The surface this binder covers is mostly one helix of its target, a response regulatory domain-containing protein. Alanine, leucine and valine give that helix a greasy middle, charged residues sit toward its ends, and a neighboring loop offers a proline and several polar groups. The binder is a 64-residue minibinder that meets this surface with two helices.

Target sequence: MRNGPALILVVEDNEANQLLASSVLEREGFRVELAGNAQEALEKLSITAPDLILMDVQMPGLDGLTLTRRLKADQKTAAIPIVALTALAMLGDRERTLDAGCAGYIPKPINTRTFATEVRQFLSRV

Starting binder: SEAEADERKFREIMASVRAQVYPHAFEGAGEGEREERRREAEELIEETRRVARRAIYRASLARQ

Co-folded model of the target and the binder:
Amino acid sequence: MRNGPALILVVEDNEANQLLASSVLEREGFRVELAGNAQEALEKLSITAPDLILMDVQMPGLDGLTLTRRLKADQKTAAIPIVALTALAMLGDRERTLDAGCAGYIPKPINTRTFATEVRQFLSRV
Amino acid sequence: SEAEADERKFREIMASVRAQVYPHAFEGAGEGEREERRREAEELIEETRRVARRAIYRASLARQ
């Protein structure tokens, strides 16, 4: 059983988004791992189990929802809550995130004043 | 050069960081709270700047 600060894996290809999310979460007591694409995410997941994954569902080259479905189908990672990061521009985006197995979503651009609280709320649901 | 490319990348990252921080900095701020909100925003930007510098430096070492 893990003791200590929760570990968050952020899957996001934009470096500014990665680093800002990391800074916001770390100042609030989280540990953060970053992955810029699906391959990096899978590599990190093969060696560590985060407490929650933040998944940018609009990454170029690989649909983050496709990666989400893969992780939910794999017994080793299926239990890890996945929260989508999405620019809620279209009504169907919320339904697609839930259908892929996400625990919920947080809109982009992140609100740096509330982001860590939103993440902590998803962690408390489990 | 790689150093010039790294500096351009750094500047682009930090411009994007600032653009993400400031739209929310003053949400719900009452009279008299704006200067504290500005200070909080700048502190976060500065922390992110340090993280970005370390990330770019580590990447430059990996290229050697």
């Amino acid at each position: 059983m893990r003791n200590g600060p929760a570990l968050i894996l952020v899957v996001e290809d934009n470096e500014a988004n990665q680093l800002l999310a990391s800074s916001v979460l770390e100042r609030e007591g989280f540990r953060v791992e970053l992955a810029g694409n699906a391959q990096e995410a899978l590599e990190k997941l093969s060696i560590t189990a985060p407490d929650l994954i933040l998944m940018d569902v609009q990454m170029p080259g690989l649909d983050g929802l496709t990666l989400t479905r893969r992780l939910k189908a794999d017994q080793k990672t299926a239990a890890i809550p996945i929260v989508a990061l999405t620019a809620l521009a279209m009504l169907g985006d919320r339904e697609r995130t839930l259908d892929a197995g996400c625990a919920g979503y947080i809109p982009k651009p992140i609100n740096t004043r509330t982001f860590a609280t939103e993440v902590r709320q998803f962690l408390s649901r489990v | 050069s790689e150093a010039e490319a790294d500096e351009r990348k750094f500047r682009e990252i930090m411009a994007s960081v600032r653009a993400q921080v400031y739209p929310h900095a003053f949400e719900g701020a009452g009279e008299g709270e704006r200067e504290e909100r500005r200070r909080e925003a700048e502190e976060l930007i500065e922390e992110t700047r340090r993280v970005a510098r370390r990330a770019i430096y580590r990447a430059s070492l990996a290229r050697q």

All structures and binding effects described here were predicted by computer, not measured in a laboratory. A script chose the substitutions, and each variant was built on and compared with the reference, meaning the best design so far.

In the starting model, the binder's first helix ran from target Glu15 past Ala16 and Leu20 to the loop around Asn111. Its second helix set Leu44 and Thr48 against the target helix.

The first variant combined p.His24Leu and p.Arg37Asp, and ranked far worse. On the first helix, His24 had hydrogen-bonded to the backbone of target Ile110 and rested against Asn111. Leucine, whose side chain cannot form hydrogen bonds, found no lasting contact, and binder Glu27 also lost its bond to target Asn111. On the second helix, Asp37 turned a like-charge pairing with target Arg113 into a salt bridge, which apparently could not compensate. The starting design remained the reference.

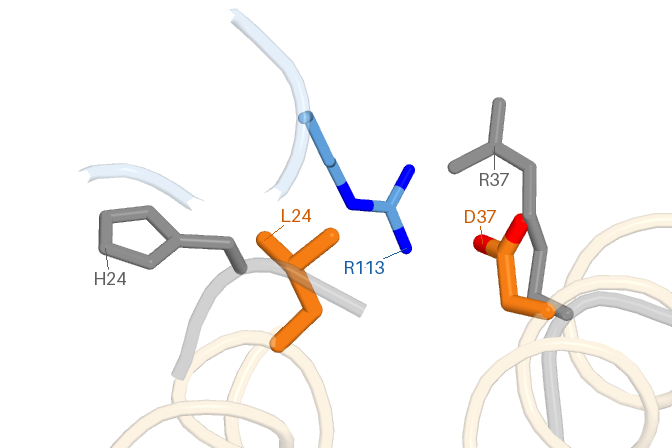
The p.His24Leu and p.Arg37Asp substitutions with target Arg113, the old binder overlaid on the new pose, showing old side chains in gray, new ones in orange and target residues in blue. Only one of the repeated predictions is pictured each time, with dashes for its possible hydrogen bonds; a bond that most other predictions lack is treated as absent in the text.

Next came p.Lys9Tyr with p.Glu27Ser, a pair predicted to destabilize the complex greatly. Lys9 had formed a salt bridge with target Glu15, while Glu27, in the binder's loop, had hydrogen-bonded to target Asn111. Tyrosine lacks the charge and serine the reach, so both ends of the interface may have loosened. The variant could not be placed reliably, leaving its contacts unknown.

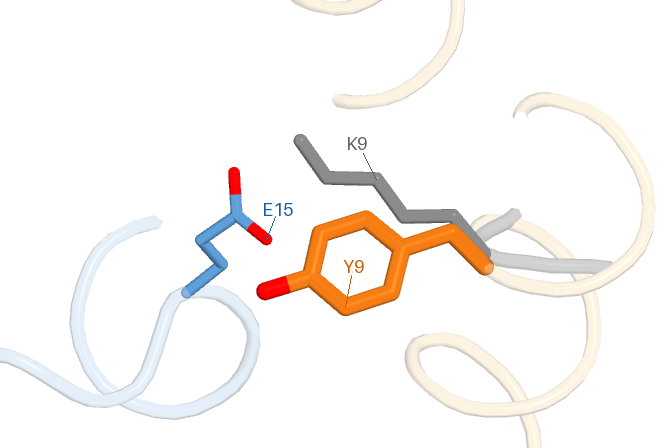
The p.Lys9Tyr substitution near target Glu15, overlaid on the earlier pose.

With p.Arg37Lys and p.Leu44Met, predicted affinity was much lower. Leu44 had nestled among target Leu20, Ser23, Val24, Arg27 and Thr112, and Arg37 had lain against target Arg113. Both substitutions preserve general chemistry, which suggests that shape matters at one or both sites, although there was no trustworthy pose to confirm it.

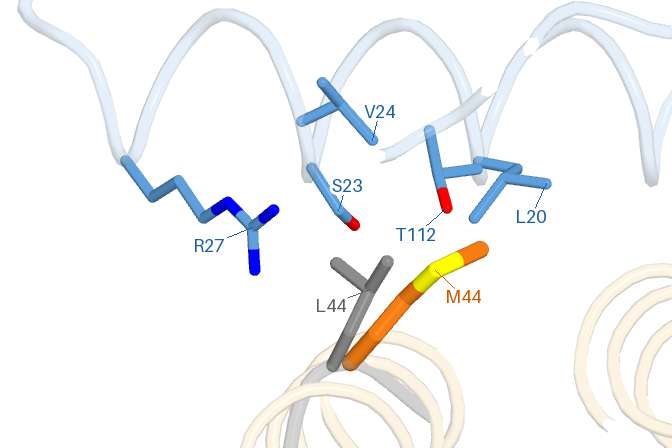
The p.Leu44Met substitution among target Leu20, Ser23, Val24, Arg27 and Thr112, overlaid on the earlier pose.

Changing two neighbors on the first helix, p.His24Phe and p.Ala25Leu, was expected to hurt. Phenylalanine lay against target Pro109, Ile110 and Asn111 but gave up histidine's backbone hydrogen bond. Leu25 only grazed target Arg113, as alanine had. A purely nonpolar ring may be a poorer match for this partly polar loop.

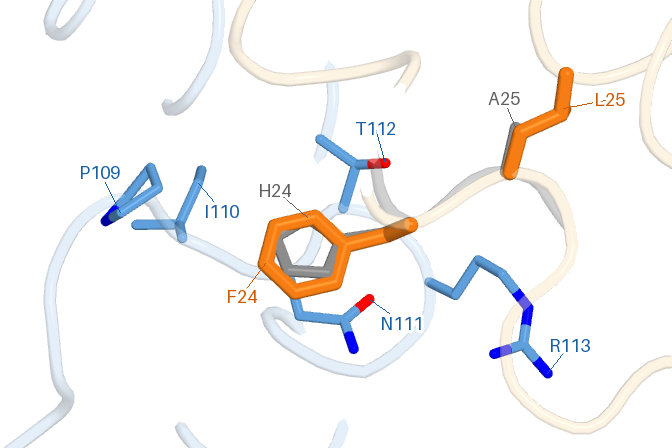
The p.His24Phe and p.Ala25Leu substitutions beside target residues Pro109 through Arg113.

The variant carrying p.Arg37Glu and p.Glu47Thr ranked worse. Glu37 gained a salt bridge to target Arg113, while Thr47 kept a faint contact with target Ser23 and lost one with Arg27. Elsewhere, binder His24 and Glu27 let go of target Asn111, and binder Leu44 parted from target Arg27. Those losses may have outweighed the new charge pair.

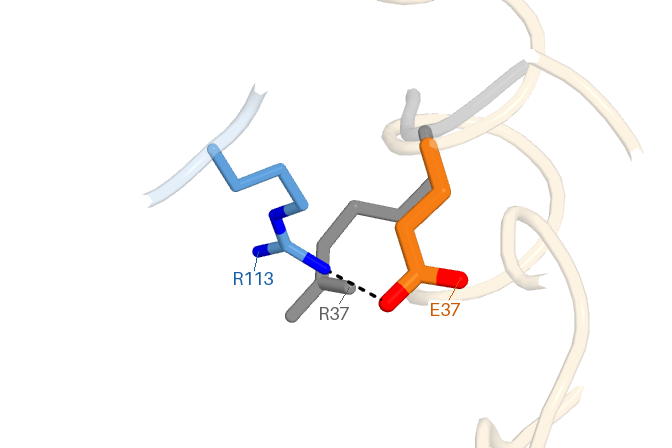
The p.Arg37Glu substitution with target Arg113.

Introducing two aromatics, p.Gln20Tyr and p.Val51Trp, was predicted to destabilize the complex strongly. Gln20 had hydrogen-bonded to target Asn17 and touched Leu20; tyrosine kept both and added target Ala16 and Pro109. Trp51 leaned on target Leu19 and Glu26, where valine had only brushed Leu19 and Ser23. These richer contacts do not explain the result.

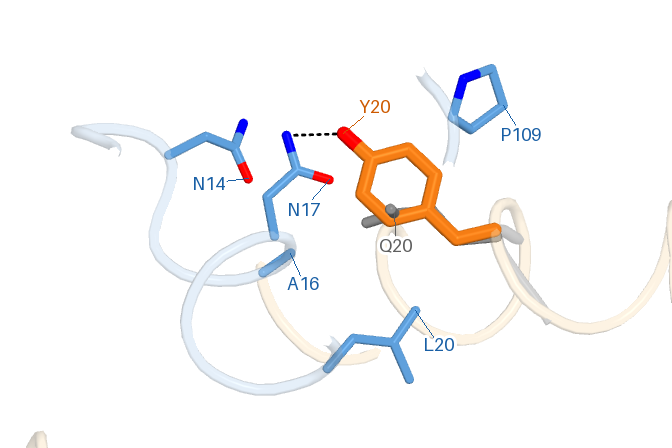
The p.Gln20Tyr substitution among target Asn14, Ala16, Asn17, Leu20 and Pro109.

For p.Ile13Val with p.Ala52Lys, predicted affinity was lower. Valine, one carbon smaller than isoleucine, stayed against target Glu15 and Ala16 but no longer reached Leu19. From the second helix, Lys52 met that leucine and formed a salt bridge with target Glu15. A flexible lysine may be a poor replacement for the cover that isoleucine gave.

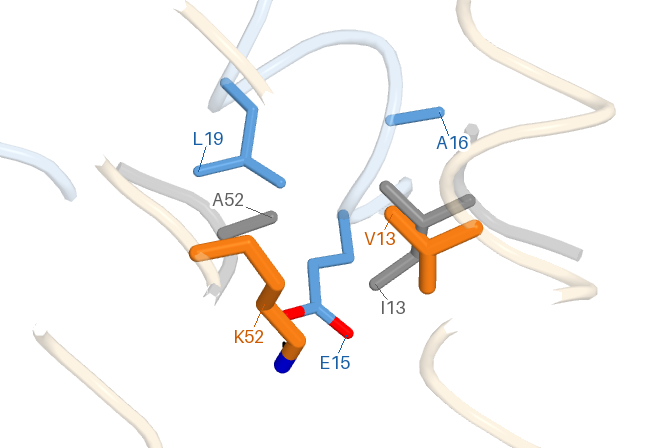
The p.Ile13Val and p.Ala52Lys substitutions around target Glu15, Ala16 and Leu19.

The pairing of p.Arg37Gln and p.Thr48Phe ranked far worse. Arg37 had contacted target Arg113, and Thr48 had touched target Leu19 while hydrogen-bonding to Ser23. Phenylalanine might be too bulky so close to the target helix, but no dependable pose emerged to test that idea.

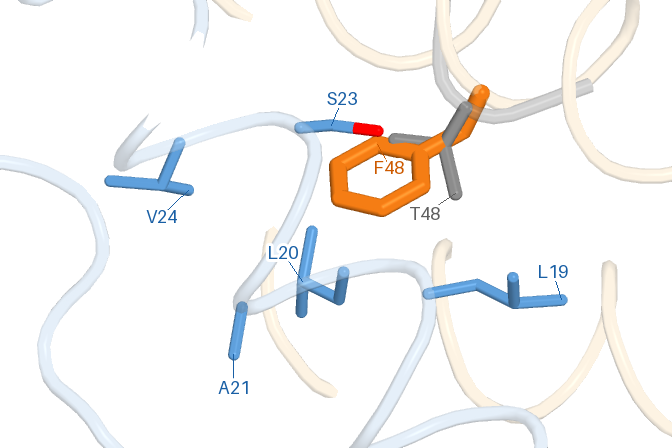
The p.Thr48Phe substitution near target Leu19, Leu20, Ser23 and Val24, overlaid on the earlier pose.

Still on the starting design, p.Ser16Asn and p.Thr48Ile were predicted to stabilize the complex. Asn16 settled against target Ala16, which serine had scarcely reached. Ile48 traded threonine's hydrogen bond and its contact with target Leu19 for packing against target Leu20 and Ser23, while binder Val21 and Leu44 lost touch with Leu20. Either substitution could account for the gain, and both entered the new reference.

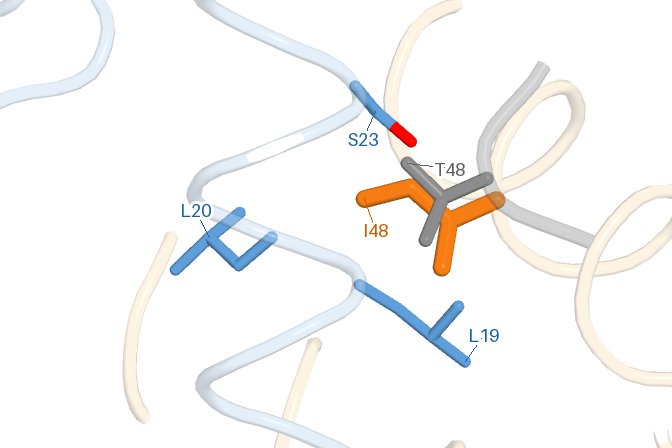
The p.Thr48Ile substitution with target Leu19, Leu20 and Ser23.

Adding p.Val17Met and p.Arg37Asn gave much lower predicted affinity. Met17 extended valine's contact with target Ala16 to include Leu20, but Asn37 hardly reached target Arg113, and binder Ile13 came away from target Glu15. The longer methionine may have nudged the first helix, or the missing arginine may have mattered more.

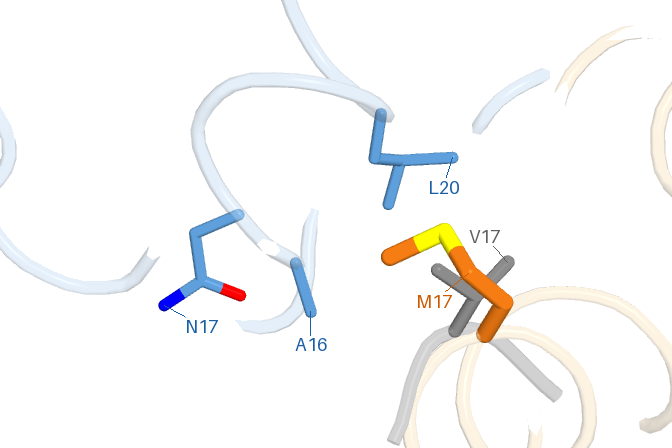
The p.Val17Met substitution facing target Ala16, Asn17 and Leu20.

Together, p.Arg37Pro and p.Leu44Glu were expected to hurt badly. In the reference, Arg37 lay against target Arg113, and Leu44 against target Val24, Arg27 and Thr112. The variant's placement was uncertain, but proline tends to disrupt helices and glutamate is costly to bury, so either could be responsible.

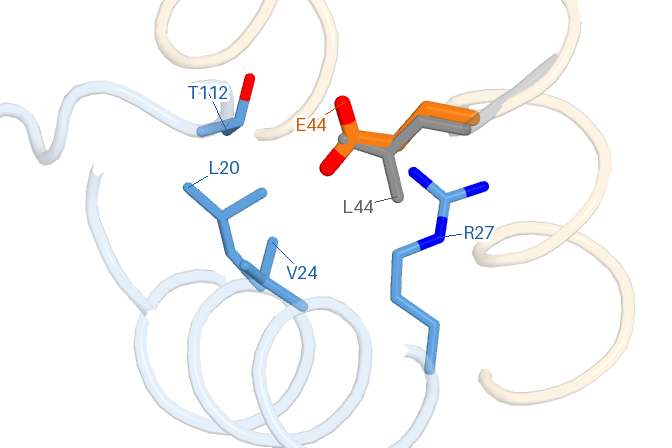
The p.Leu44Glu substitution near target Leu20, Val24, Arg27 and Thr112, overlaid on the earlier pose.

Another variant joined p.His24Leu to p.Arg37Glu and ranked worse. Here His24 had touched target Pro109 and Asn111 and hydrogen-bonded to the proline's backbone. Leucine again held no stable contact, and binder Glu27 again lost its bond to target Asn111. Glu37 met target Arg113 without a salt bridge. A looser hold on the target loop is a plausible cause.

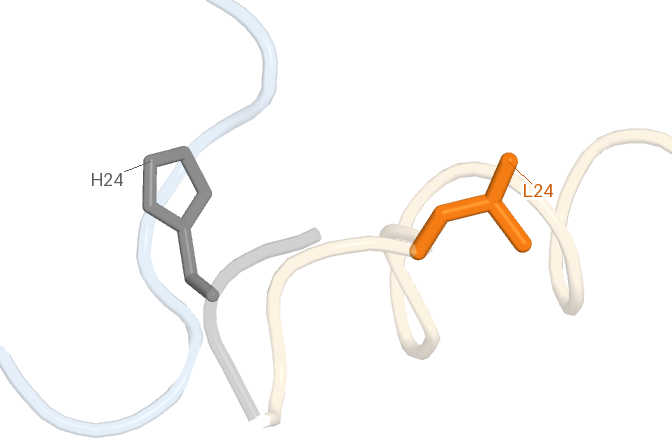
The p.His24Leu substitution, with the old binder overlaid on the new pose.

On the second helix, p.Glu47Asp and p.Ile48Glu were predicted to destabilize the complex severely. Glu47 had formed a salt bridge with target Arg27 in this reference, and Ile48 had covered target Leu20 and Ser23. Aspartate shortens the reach to the arginine, and glutamate would put a charge beside the leucine. Without a reliable pose, both explanations remained tentative.

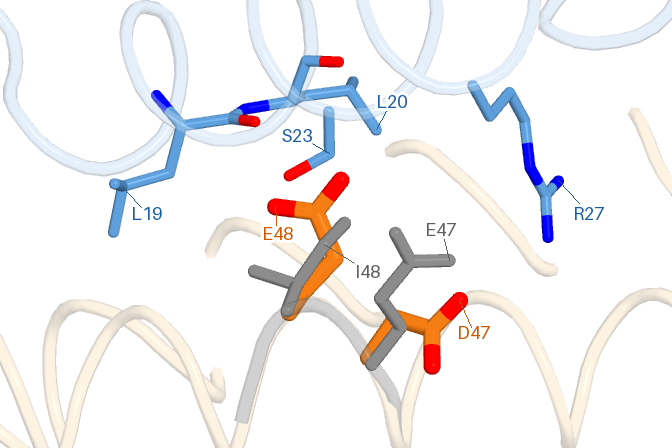
The p.Glu47Asp and p.Ile48Glu substitutions near target Leu19, Leu20, Ser23 and Arg27, overlaid on the earlier pose.

With p.Ile48Thr and p.Val51Lys, predicted affinity was higher. The restored threonine recovered its contact with target Leu19 and its hydrogen bond to Ser23. Binder Val21 and Leu44 returned to target Leu20, and Leu44 also regained target Ser23. Whereas Val51 had only skimmed target Leu19, lysine stretched across target Ser22 and Ser23 to form a salt bridge with Glu26. A long chain with a positive tip seems well suited to that acidic edge, though it was not tested alone. This variant became the reference, retaining Asn16.

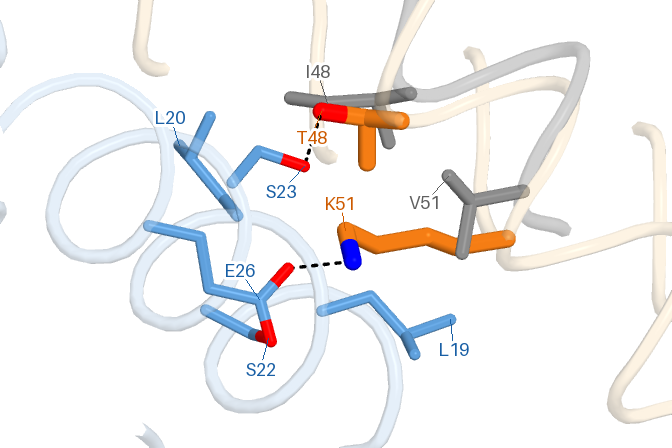
The p.Ile48Thr and p.Val51Lys substitutions along target Leu19, Leu20, Ser22, Ser23 and Glu26.

The combination of p.Ile13Ala and p.Arg37Asp ranked far worse. Ile13 had covered target Glu15 and Ala16, whereas alanine only just reached Ala16. Binder Lys9 lost its salt bridge to target Glu15, and binder Asn16 its contact with target Ala16. At the other end, target Arg113 gained a salt bridge to Asp37 and hydrogen bonds to the backbone of binder Ala25 and Glu27. The binder seems to have gained at the loop while giving up more along the target helix.

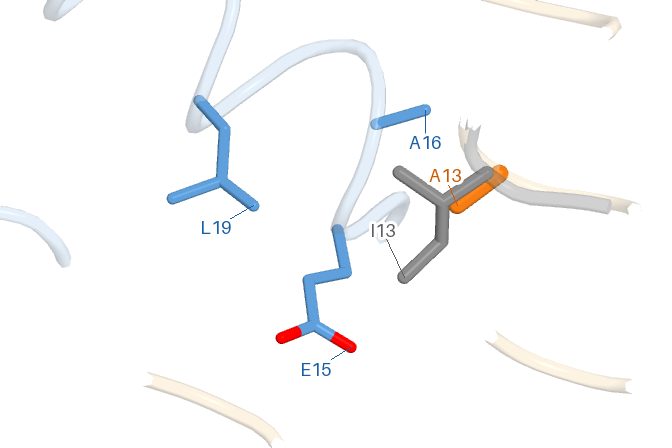
The p.Ile13Ala substitution with target Glu15, Ala16 and Leu19.

On the first helix, p.Ala15Arg and p.Pro23Leu were expected to help. Binder position 15 had no persistent target contact before or after. Pro23 had none either, but leucine reached the nonpolar ring of target Pro109. That packing may explain the gain, as might removing a proline from a helix, and an indirect contribution from Arg15 cannot be excluded. Both substitutions were carried into the reference.

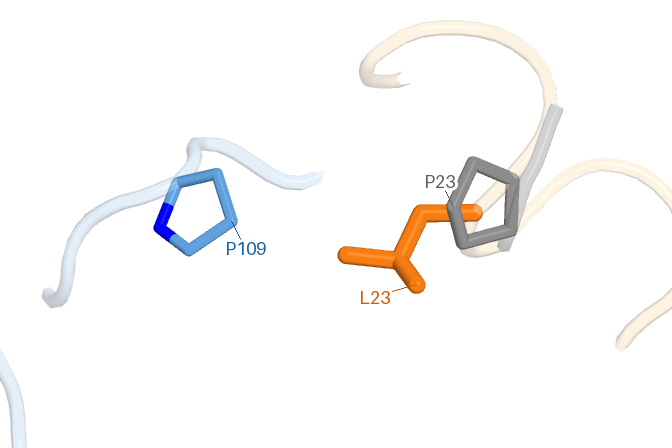
The p.Pro23Leu substitution beside target Pro109.

Then came p.Ile13His with p.Leu23Val, which lowered predicted affinity. Histidine kept isoleucine's contacts with target Glu15 and Ala16 and added a hydrogen bond to Glu15. Valine still touched target Pro109, and binder His24 gained a bond to that residue's backbone. Binder Asn16 lost target Ala16, but otherwise the contacts offer little explanation.

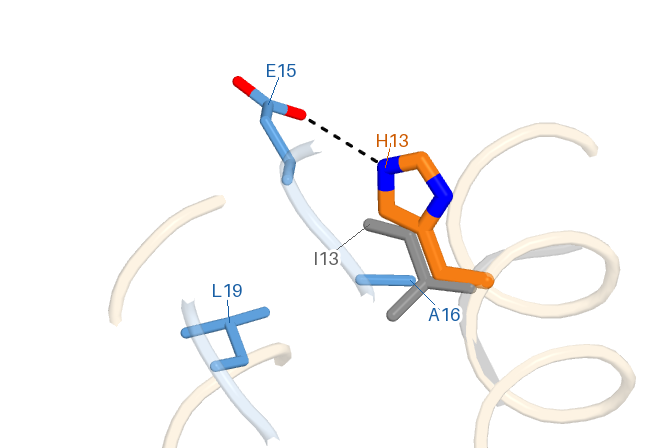
The p.Ile13His substitution near target Glu15, Ala16 and Leu19.

A variant with p.Asn16Leu and p.Leu44Glu was predicted to destabilize the complex greatly. Leu16 touched target Ala16 as asparagine had, and binder Ile13 picked up target Leu19. Glu44 hydrogen-bonded to target Ser23 and formed a salt bridge with Arg27, but lost Thr112 and sat against Leu20 and Val24. Shielding a charge from water among those nonpolar side chains probably cost more than the polar bonds returned.

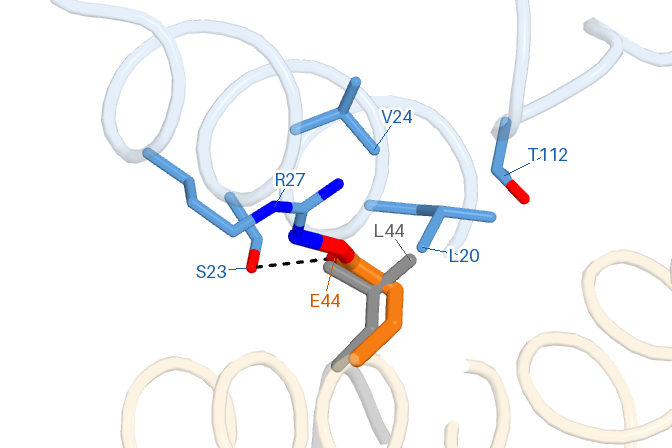
The p.Leu44Glu substitution among target Leu20, Ser23, Val24, Arg27 and Thr112.

The substitutions p.Lys51Thr and p.Ala52Gln together ranked far worse. Threonine lost lysine's contacts with target Ser22 and Ser23 and its salt bridge to Glu26. Gln52 made fuller contact with target Leu19 than alanine had, apparently too little to offset the loss.

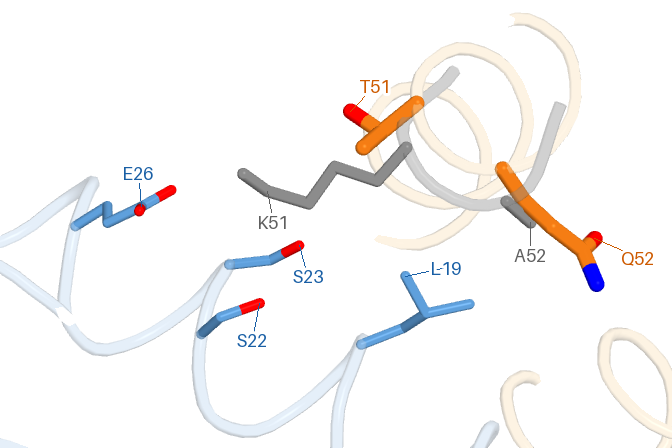
The p.Lys51Thr and p.Ala52Gln substitutions with target Leu19, Ser22, Ser23 and Glu26.

The best design overall therefore carried p.Ala15Arg, p.Ser16Asn, p.Pro23Leu and p.Val51Lys, with position 48 back at threonine. It ranked far better than the start, and its interface was predicted with confidence.

Final binder: SEAEADERKFREIMRNVRAQVYLHAFEGAGEGEREERRREAEELIEETRRKARRAIYRASLARQ

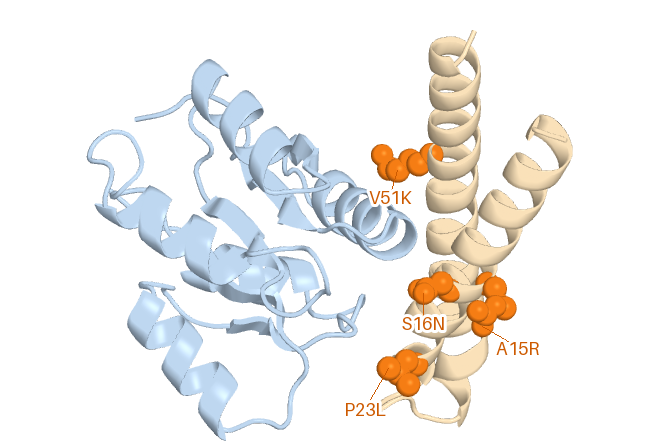
The whole final complex, with the target in pale blue, the binder in pale orange and side chains that differ from the start as orange spheres.

For this target, the predictions favor a nonpolar center with well-placed polar partners around it. On the binder's second helix, that means leucine at 44 against target Leu20 and Val24, threonine or isoleucine at 48 beside target Ser23, glutamate at 47 for target Arg27, and lysine at 51 for target Glu26. On the first helix, they favor Ile13, Asn16, Val17 and Val21 over the patch formed by target Ala16 and Leu20, with Lys9 pairing with target Glu15 and Gln20 bonding to target Asn17. Binder Leu23 and His24 suit the target loop at Pro109 and Asn111.

The predictions argue against glutamate at binder positions 44 and 48, a smaller side chain at 13, and a nonpolar replacement for His24. They also favor keeping Arg37: despite the like charge of target Arg113 nearby, every variant that replaced it ranked lower, even those that gained a salt bridge. Because substitutions came in pairs, these preferences for single positions remain inferences.